Side-chain replacements in an antibody Fv designed against ThiS

The starting design was an antibody Fv modelled against the thiamine biosynthesis protein ThiS from Acetobacteraceae.

Target sequence: MTDTSLAGTRTAPTLRITVNGEALSLAAGVSVAGLLDHLGLPRRKIAVERNLEIVPRSLYDETLLSDGDQIEIVHFIGGG

Starting design: VH: QLQLQESGPGLVKPSETLTLTCTVSGGSINNERDYWVWIRQPPGKGLEWIGHILFVEFPFYNPSLKSRVTVSVDTSKNQFSLKLNSVAATDTALYYCARFGYLGGAYAFDIWGQGTLVTVSS VL: QSALTQPASVSGSPGQSITISCTGTSSNVRILNYLSWYQQHPGKAPELMIYKASNRASGVSDRFSGSKSGNTASLTISGLQAEDEADYYCSSKLSMSQLVFGGGTKLTVL

Structure prediction before any mutation:
């Protein structure tokens, strides 16, 4: 629940990232795998680059996002 | 130690299709990290990226060549290939295959084939 | 037009230091963090000299160094030798879908 009327309550830390050039806000502690789930994307036939570095598929669960991360996602549907 | 070797014809007639194959030895082409890349260099000119395939799954091509180029992989033979359709004299060049490999936090072309000269002439 | 711009040629005398520049656009300064440099002698394949802007590849002389400032990366060759006469290319990744080379710089040792 996001509610700006809660006085005295600290909001959970958020991350502000870009995905394919579009801004996105997420809770802190989200992994690359969590990002894919949030976007409704599969974990296969996909490539992810974080700050110009490929994230191997085997590391999606353990690669945590940081504030200001620039993410590129390519989803290959096809070809064949 | 990983090595790359280009193979294919040295002479191709105009309007025909150029096919080159890069054989990878000393390591597997099938991994989650490397780019397998075709690069060319016309005589007296600079290096031009043609296209590449990422994770043996995702081909990408230079927009200037996109309508004519295909990059493919045969993992059972540990090879990747370039097909360039409708060649013209301007496609005469040295053709290199290369690995754009991960080196401690960055990618670079760390392994190159020797290059193969392809002449387009009737 | 390449996203990486190099001078067409530079020259120097044996024993001097020279610098070859590789300039990106203001919109892609981040790719200079991962820029690489290649040396190509006539008739030979390019060889990796510098990666990640300033790291020397294995076996490369410490006379070669890389740096960057703003939107310009630089390759510096100190103690210039005749064998350094070659073509030099910078390269980087614009995205997963696009790799780029600079136009190349011919180094002449006088």
């Amino acid at each position: 629940m996001t509610d700006t009327s809660l006085a005295g309550t600290r909001t959970a830390p958020t991350l502000r990232i870009t995905v394919n050039g579009e801004a996105l806000s997420l809770a802190a502690g989200v992994s690359v795998a969590g990002l894919l789930d949030h976007l409704g994307l599969p974990r296969r036939k996909i490539a992810v680059e974080r700050n110009l570095e490929i994230v191997p598929r085997s590391l999606y669960d353990e690669t945590l996002l940081s504030d200001g991360d620039q993410i590129e996602i390519v989803h290959f549907i096809g070809g064949g | 130690q990983l090595q790359l070797q280009e193979s294919g014809p040295g002479l191709v007639k105009p309007s025909e299709t150029l096919t080159l194959t890069c054989t990878v030895s000393g390591g597997s082409i099938n991994n989650e990290r490397d780019y397998w890349v075709w690069i060319r260099q016309p005589p007296g000119k600079g290096l031009e990226w043609i296209g590449h395939i990422l994770f043996v799954e995702f081909p990408f091509y230079n927009p200037s060549l996109k309508s004519r180029v295909t990059v493919s992989v045969d993992t059972s033979k540990n090879q990747f290939s370039l097909k360039l359709n409708s060649v013209a004299a301007t496609d005469t060049a040295l053709y290199y295959c290369a690995r754009f490999g991960y080196l401690g936090g960055a990618y670079a072309f760390d392994i190159w084939g020797q290059g193969t000269l392809v002449t387009v002439s009737s | 037009q390449s996203a990486l711009t190099q001078p067409a040629s530079v020259s120097g005398s044996p024993g001097q230091s020279i610098t070859i520049s590789c300039t990106g656009t203001s919109s892609n300064v981040r790719i200079l963090n991962y820029l690489s440099w290649y040396q190509q002698h006539p008739g030979k394949a390019p060889e990796l000299m510098i990666y990640k802007a300033s790291n020397r590849a294995s076996g490369v002389s410490d006379r070669f160094s890389g740096s960057k400032s703003g939107n310009t990366a630089s390759l510096t060759i100190s103690g210039l030798q005749a064998e350094d006469e070659a073509d030099y290319y910078c390269s980087s990744k614009l995205s997963m879908s696009q790799l780029v080379f600079g136009g190349g710089t011919k180094l002449t040792v006088l």

Residues are numbered sequentially along each chain, not by an antibody scheme. Light-chain Met96 lay across the target's strands at Ala47 to Glu49 and Glu72 to Val74, while heavy-chain Phe55, Phe58 and Phe60 of CDR-H2 together covered target Ala47, Val74, Phe76 and their neighbours. Light-chain Arg30, Tyr34 and Lys93 met the target loop around Leu52, and heavy-chain Glu32 and Glu57 reached Arg57 in a target helix. All structures were predictions, and the binding changes came from computational scoring of them, not from experiment.

Round 1. Heavy-chain Leu54→Ile/light-chain Ser97→Lys changed a leucine that only grazed target Ala47 and Ile54 and a serine with no consistent contact. The variant was superior by the score and became the parent sequence, the base for further replacements. The isoleucine packed against target Ile54, which light-chain Met96 released, and the lysine brushed target Glu72 and Val74. Closer hydrophobic packing may have helped, but the two effects were not separated.

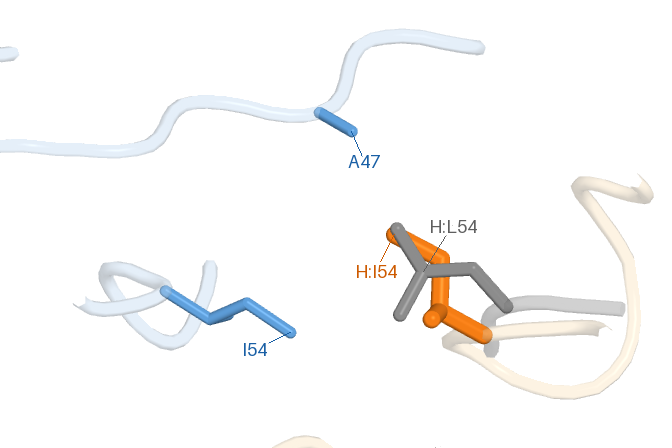
Heavy-chain Leu54→Ile beside target Ala47 and Ile54, with the old side chain gray, the new one orange and target residues blue. Here and below, any dashes link polar atoms that lie close in one sampled model; the discussion ignores those that don't recur across predictions.

Round 2. Heavy-chain Phe58→Glu/light-chain Arg30→Ser/light-chain Ser95→Ala altered three loops. The phenylalanine had covered target Lys45, Ile46, Ala47 and Phe76, the arginine had hydrogen-bonded to Asn51 and Gln70, and the serine had made only glancing contacts. The combination was predicted to be severely damaging and was dropped. No reliable pose emerged. Putting a carboxylate on a largely nonpolar patch and removing the arginine's bonds were both plausible causes.

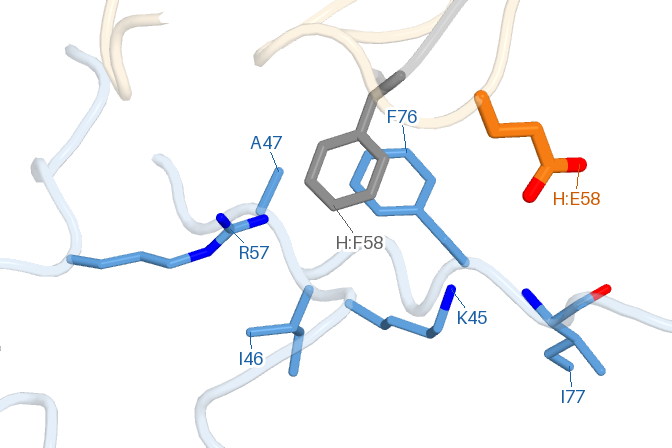
Heavy-chain Phe58→Glu with target Lys45, Ile46, Ala47 and Phe76.

Round 3. Light-chain Lys93→Ile/Met96→Ile acted on CDR-L3. The lysine had formed a salt bridge with target Glu49 and a hydrogen bond to the Leu52 backbone, and the methionine had spanned Ala47, Val48, Glu49, Glu72 and Val74. The pair was predicted to be tolerated, without gain, so the parent sequence stayed. Light-chain Ile93 rested on target Leu52, and light-chain Ile96 on target Glu49 and Ile54. Either both replacements mattered little or their effects cancelled.

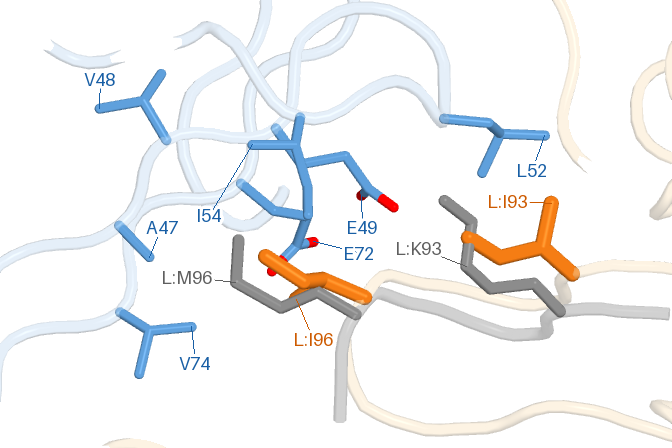
Light-chain Lys93→Ile/Met96→Ile with target Ala47, Glu49, Leu52, Ile54, Glu72 and Val74.

Round 4. Heavy-chain Phe60→Trp/light-chain Met96→Ser changed two residues that shared target Val74, the methionine also reaching the strand around Val48. The pair was expected to reduce affinity greatly and was not kept. The Fv could not be placed with confidence. Serine may have left the strands uncovered, or tryptophan may have crowded them.

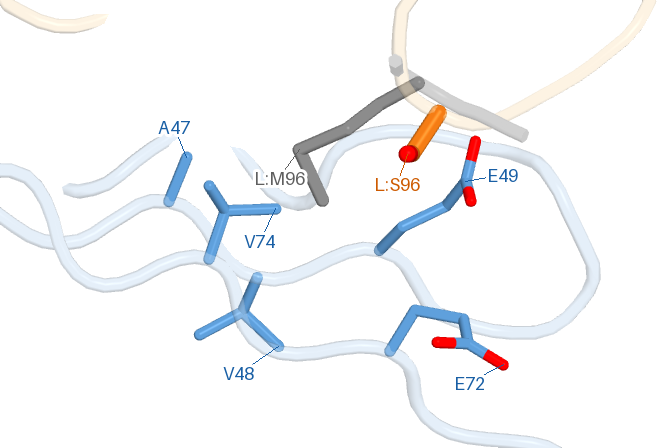
Light-chain Met96→Ser with target Ala47, Val48, Glu49, Glu72 and Val74.

Round 5. Light-chain Ser95→Asn enlarged a residue that skimmed target Glu49, Leu52 and Glu72. By the score, the variant was level with the parent sequence, which was retained. The asparagine leaned on target Glu72, and light-chain Arg30 shifted from target Asn51 to Leu52. This extra contact by a polar side chain apparently added little.

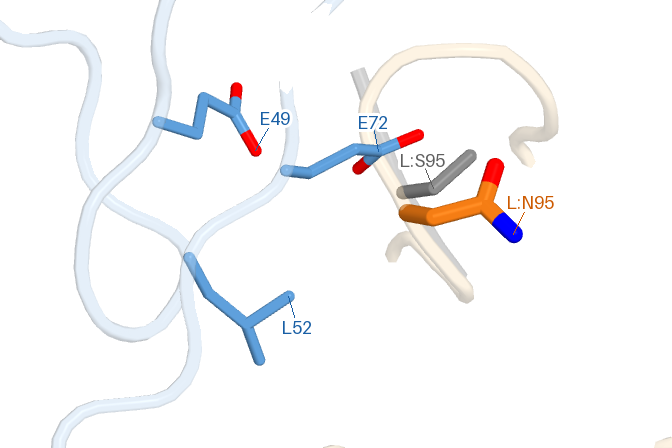
Light-chain Ser95→Asn near target Glu49, Leu52 and Glu72.

Round 6. Heavy-chain Phe58→Trp enlarged the ring lying on target Lys45, Ile46, Ala47 and Phe76. The modelled interface deteriorated, and phenylalanine stayed. Tryptophan kept those contacts and added target Val74 and His75, but light-chain Met96 lost its backbone hydrogen bond to target Glu72. The bulkier ring may have disturbed the seating of CDR-L3, so that wider contact did not mean better fit.

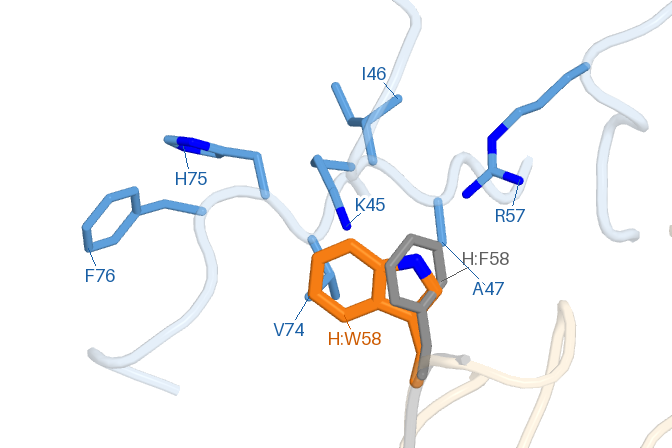
Heavy-chain Phe58→Trp with target Lys45 to Ala47 and Val74 to Phe76.

Round 7. Light-chain Lys93→Ile, made alone, removed the amine that paired with target Glu49 and bonded to the Leu52 backbone. It was predicted to be strongly advantageous and entered the parent sequence. Isoleucine packed against target Leu52, joined by light-chain Arg30, and light-chain Met96 gained target Ile54 and Ile73, although heavy-chain Tyr35 lost a hydrogen bond to target Glu49. A salt bridge must repay the cost of stripping water from its charges, and a nonpolar contact was probably the better exchange here. Comparison with round 3 implied that light-chain Met96→Ile had cancelled this benefit.

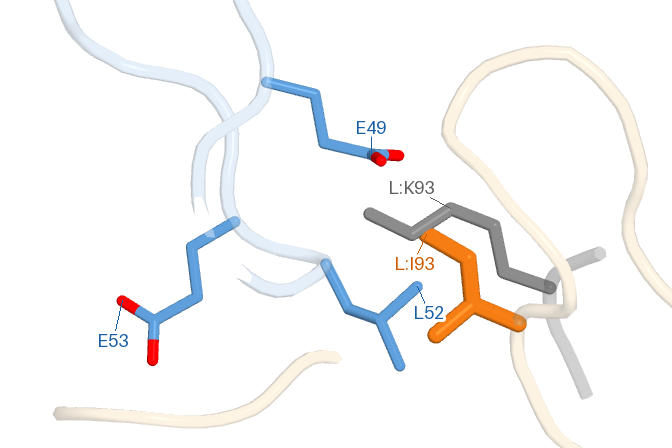
Light-chain Lys93→Ile beside target Glu49, Leu52 and Glu53.

Round 8. Heavy-chain Phe55→Ile/heavy-chain Gly105→Pro/light-chain Tyr34→His came next. The phenylalanine had touched target Ala47, Ile54 and Arg57, the CDR-H3 glycine had grazed Glu53, and the tyrosine had lain on Leu52 and Glu53 while bonding to the Asn51 backbone. The modelled interface improved, and all three were carried forward. The isoleucine kept only target Ala47, the proline still grazed Glu53, and the histidine preserved the tyrosine's packing. Heavy-chain Glu32 and Tyr107 gained hydrogen bonds to the target backbone at Arg57 and Ile54, respectively, the glutamate giving up one to Ser58. Smaller side chains or a stiffer loop may have let the Fv settle better, but no single replacement could be credited.

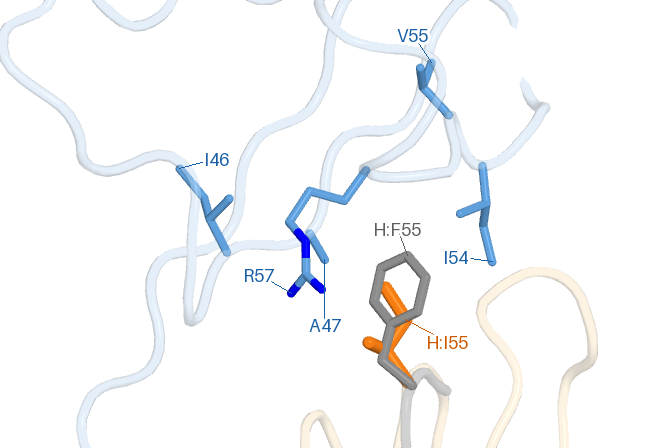
Heavy-chain Phe55→Ile with target Ala47, Ile54 and Arg57.

Round 9. Light-chain Met96→Lys put a charge on the side chain that covered target Ala47, Glu49, Glu72, Ile73 and Val74. Far inferior by the score, the variant was discarded. It yielded no dependable pose. Despite the two nearby glutamates, the site probably buried the amine among nonpolar groups without adequate compensation.

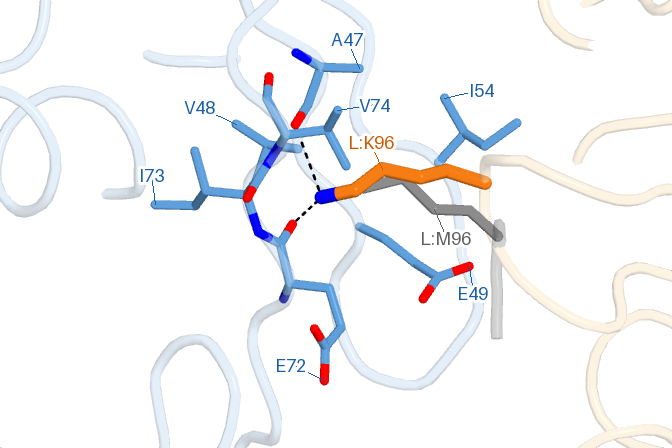
Light-chain Met96→Lys with target Ala47 to Glu49 and Glu72 to Val74.

Round 10. Heavy-chain Phe60→Leu/light-chain Ser95→His replaced the ring on target Val74 and a serine at the fringe of Glu49 and Leu52. The pair was expected to reduce affinity sharply, and the parent sequence stood. The binding orientation was uncertain, leaving no contacts to interpret. Leucine might have covered the valine poorly, or histidine might have lacked room.

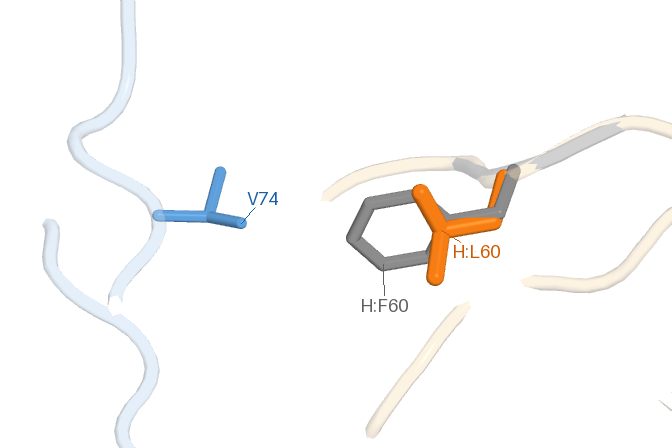
Heavy-chain Phe60→Leu, overlaid on the pose of the parent sequence, beside target Val74.

Round 11. Heavy-chain Arg33→Tyr/heavy-chain Ile55→Phe/light-chain Met96→Ile changed the residues lying on target Pro56, on Ala47 and across the strands, respectively. The modelled interface deteriorated greatly, and none was kept. Tyrosine held target Pro56 and phenylalanine regained Ile54 and Arg57, but light-chain Ile96 packed only against target Glu49 and Ile54. Reduced coverage of the strands was a likely contributor.

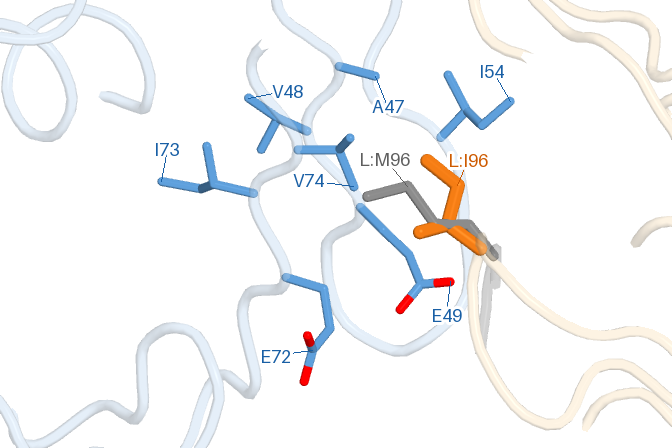
Light-chain Met96→Ile with target Ala47, Glu49, Ile54 and Glu72 to Val74.

Round 12. Heavy-chain Ile54→Val trimmed one carbon from the side chain touching target Ile54. It was predicted to be tolerated but offered no clear advantage and was not adopted. Valine kept the contact, while heavy-chain Glu32 gained hydrogen bonds to target Ser58 and heavy-chain Phe58 reached target His75. Either β-branched side chain seemed sufficient.

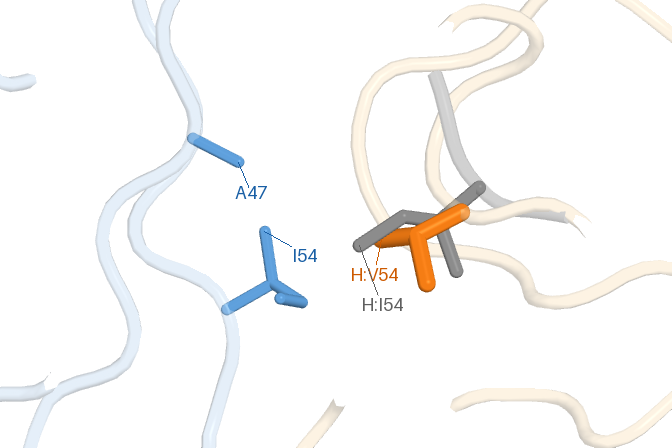
Heavy-chain Ile54→Val beside target Ala47 and Ile54.

Round 13. Heavy-chain Asn30→Ser changed a CDR-H1 residue with no persistent target contact. Expected affinity was essentially unchanged, and the parent sequence remained. Serine likewise found no partner, as would fit a position outside the interface.

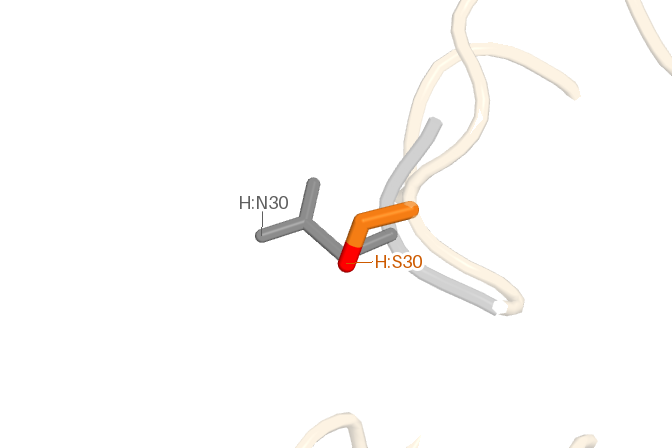
Heavy-chain Asn30→Ser, with no target residue near enough to be drawn.

Round 14. Heavy-chain Pro105→Gly/light-chain Met96→Ile replaced the proline that brushed target Glu53 and the methionine spanning the strands. The result was inferior by the score and was set aside. Glycine made the same faint contact as proline. Isoleucine kept the packing and backbone hydrogen bond at target Glu49 but lost Ala47 and Glu72 to Val74. Its shorter, branched shape probably lacked the reach, though a looser CDR-H3 could also have contributed.

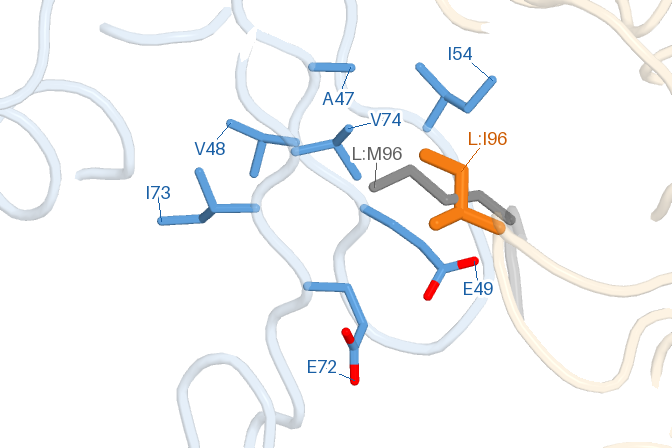
Light-chain Met96→Ile among target Ala47 to Glu49 and Glu72 to Val74.

Round 15. Heavy-chain Ile55→Phe/light-chain Met96→Ile altered two residues that met at target Ala47, the methionine extending to Glu49 and Glu72 to Val74. This pair was predicted to be damaging and was not retained. Phenylalanine again added target Ile54 and Arg57, which apparently did not offset the isoleucine's reduced hold on the strands. The loss was smaller than in round 11, suggesting that heavy-chain Arg33→Tyr had carried its own cost there, one the contacts did not explain.

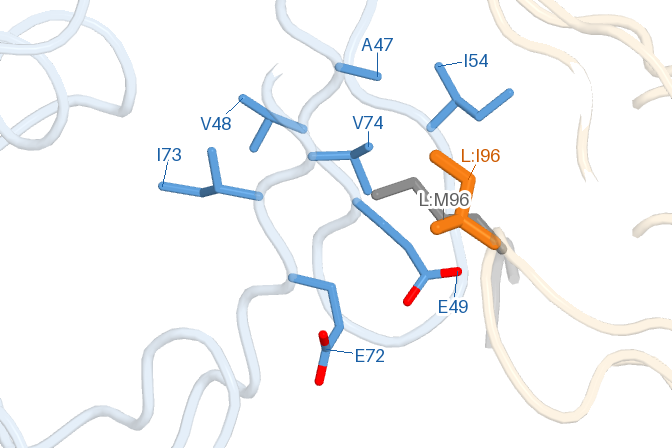
Light-chain Met96→Ile beside target Ala47, Glu49, Ile54, Glu72 and Val74.

Round 16. Heavy-chain Arg33→Tyr/heavy-chain Ile55→Tyr/light-chain Lys97→Ser changed the residues on target Pro56 and Ala47, along with a lysine that by now formed a salt bridge with Glu72. The set was expected to reduce affinity, so the parent sequence was kept. Both tyrosines preserved the earlier packing, and heavy-chain Tyr55 added hydrogen bonds to target Tyr60 and the Val55 backbone. However, the serine made no lasting contact, and heavy-chain Tyr107 lost its bond to the target Ile54 backbone. These losses may have outweighed the new bonds.

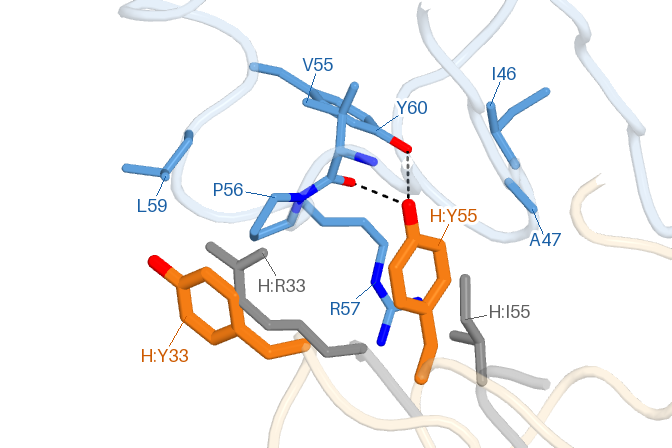
Heavy-chain Arg33→Tyr/Ile55→Tyr with target Ala47, Val55, Pro56, Arg57 and Tyr60.

Round 17. Heavy-chain Arg33→Glu/light-chain Met96→Phe reversed the charge beside target Pro56 and placed a ring where methionine crossed the strands. The variant was far inferior by the score and was rejected. Glutamate hydrogen-bonded to target Ser58, and phenylalanine covered much of the methionine's footprint. Meanwhile, heavy-chain Ile54 lost its packing, and heavy-chain Glu32 traded target Pro56 and its bond to the Arg57 backbone for a salt bridge with Arg44. The rigid ring or the reversed charge may have displaced these neighbouring contacts.

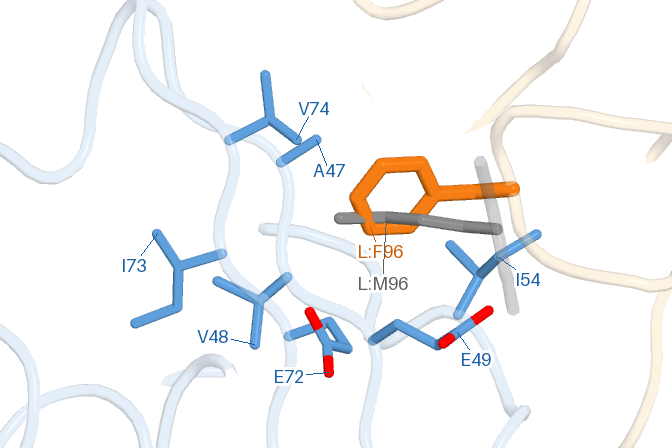
Light-chain Met96→Phe with target Ala47 to Glu49, Ile54 and Glu72 to Val74.

The best design was the parent sequence established in round 8, carrying heavy-chain Leu54→Ile/Phe55→Ile/Gly105→Pro and light-chain Tyr34→His/Lys93→Ile/Ser97→Lys. It was far superior to the start by the score, and its interface was predicted with confidence.

Final design: VH: QLQLQESGPGLVKPSETLTLTCTVSGGSINNERDYWVWIRQPPGKGLEWIGHIIIVEFPFYNPSLKSRVTVSVDTSKNQFSLKLNSVAATDTALYYCARFGYLGPAYAFDIWGQGTLVTVSS VL: QSALTQPASVSGSPGQSITISCTGTSSNVRILNHLSWYQQHPGKAPELMIYKASNRASGVSDRFSGSKSGNTASLTISGLQAEDEADYYCSSILSMKQLVFGGGTKLTVL

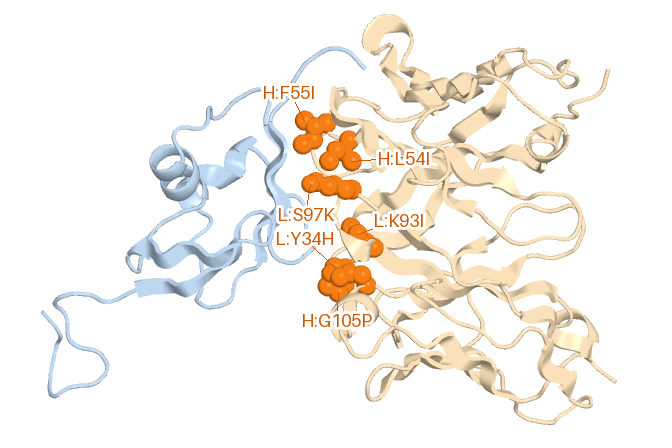
The final complex, with the target pale blue, the binder pale orange and side chains that differ from the start shown as orange spheres.

Against this target, the predictions favored well-fitted nonpolar side chains over the strands around Ala47 and Val74 and the loop bearing Leu52 and Ile54. At light-chain position 96, long, flexible, uncharged methionine was preferred, and no variant with isoleucine, serine, lysine or phenylalanine there improved on its parent sequence. Light-chain position 93 gave the clearest single gain, with isoleucine against target Leu52 in place of a salt-bridging lysine. Heavy-chain position 58 favored phenylalanine over tryptophan, and heavy-chain position 54 accepted isoleucine or valine.

Support for the remaining positions came only from combined replacements. It favored keeping heavy-chain Phe60 on target Val74, heavy-chain Ile55 on Ala47 and heavy-chain Arg33 on Pro56, together with heavy-chain Pro105, light-chain Arg30 and His34 around target Leu52, and light-chain Lys97 paired with target Glu72. The predictions argued against placing charge in the nonpolar centre, shortening the side chain that spanned the strands, and adding aromatic bulk merely to touch more of the target.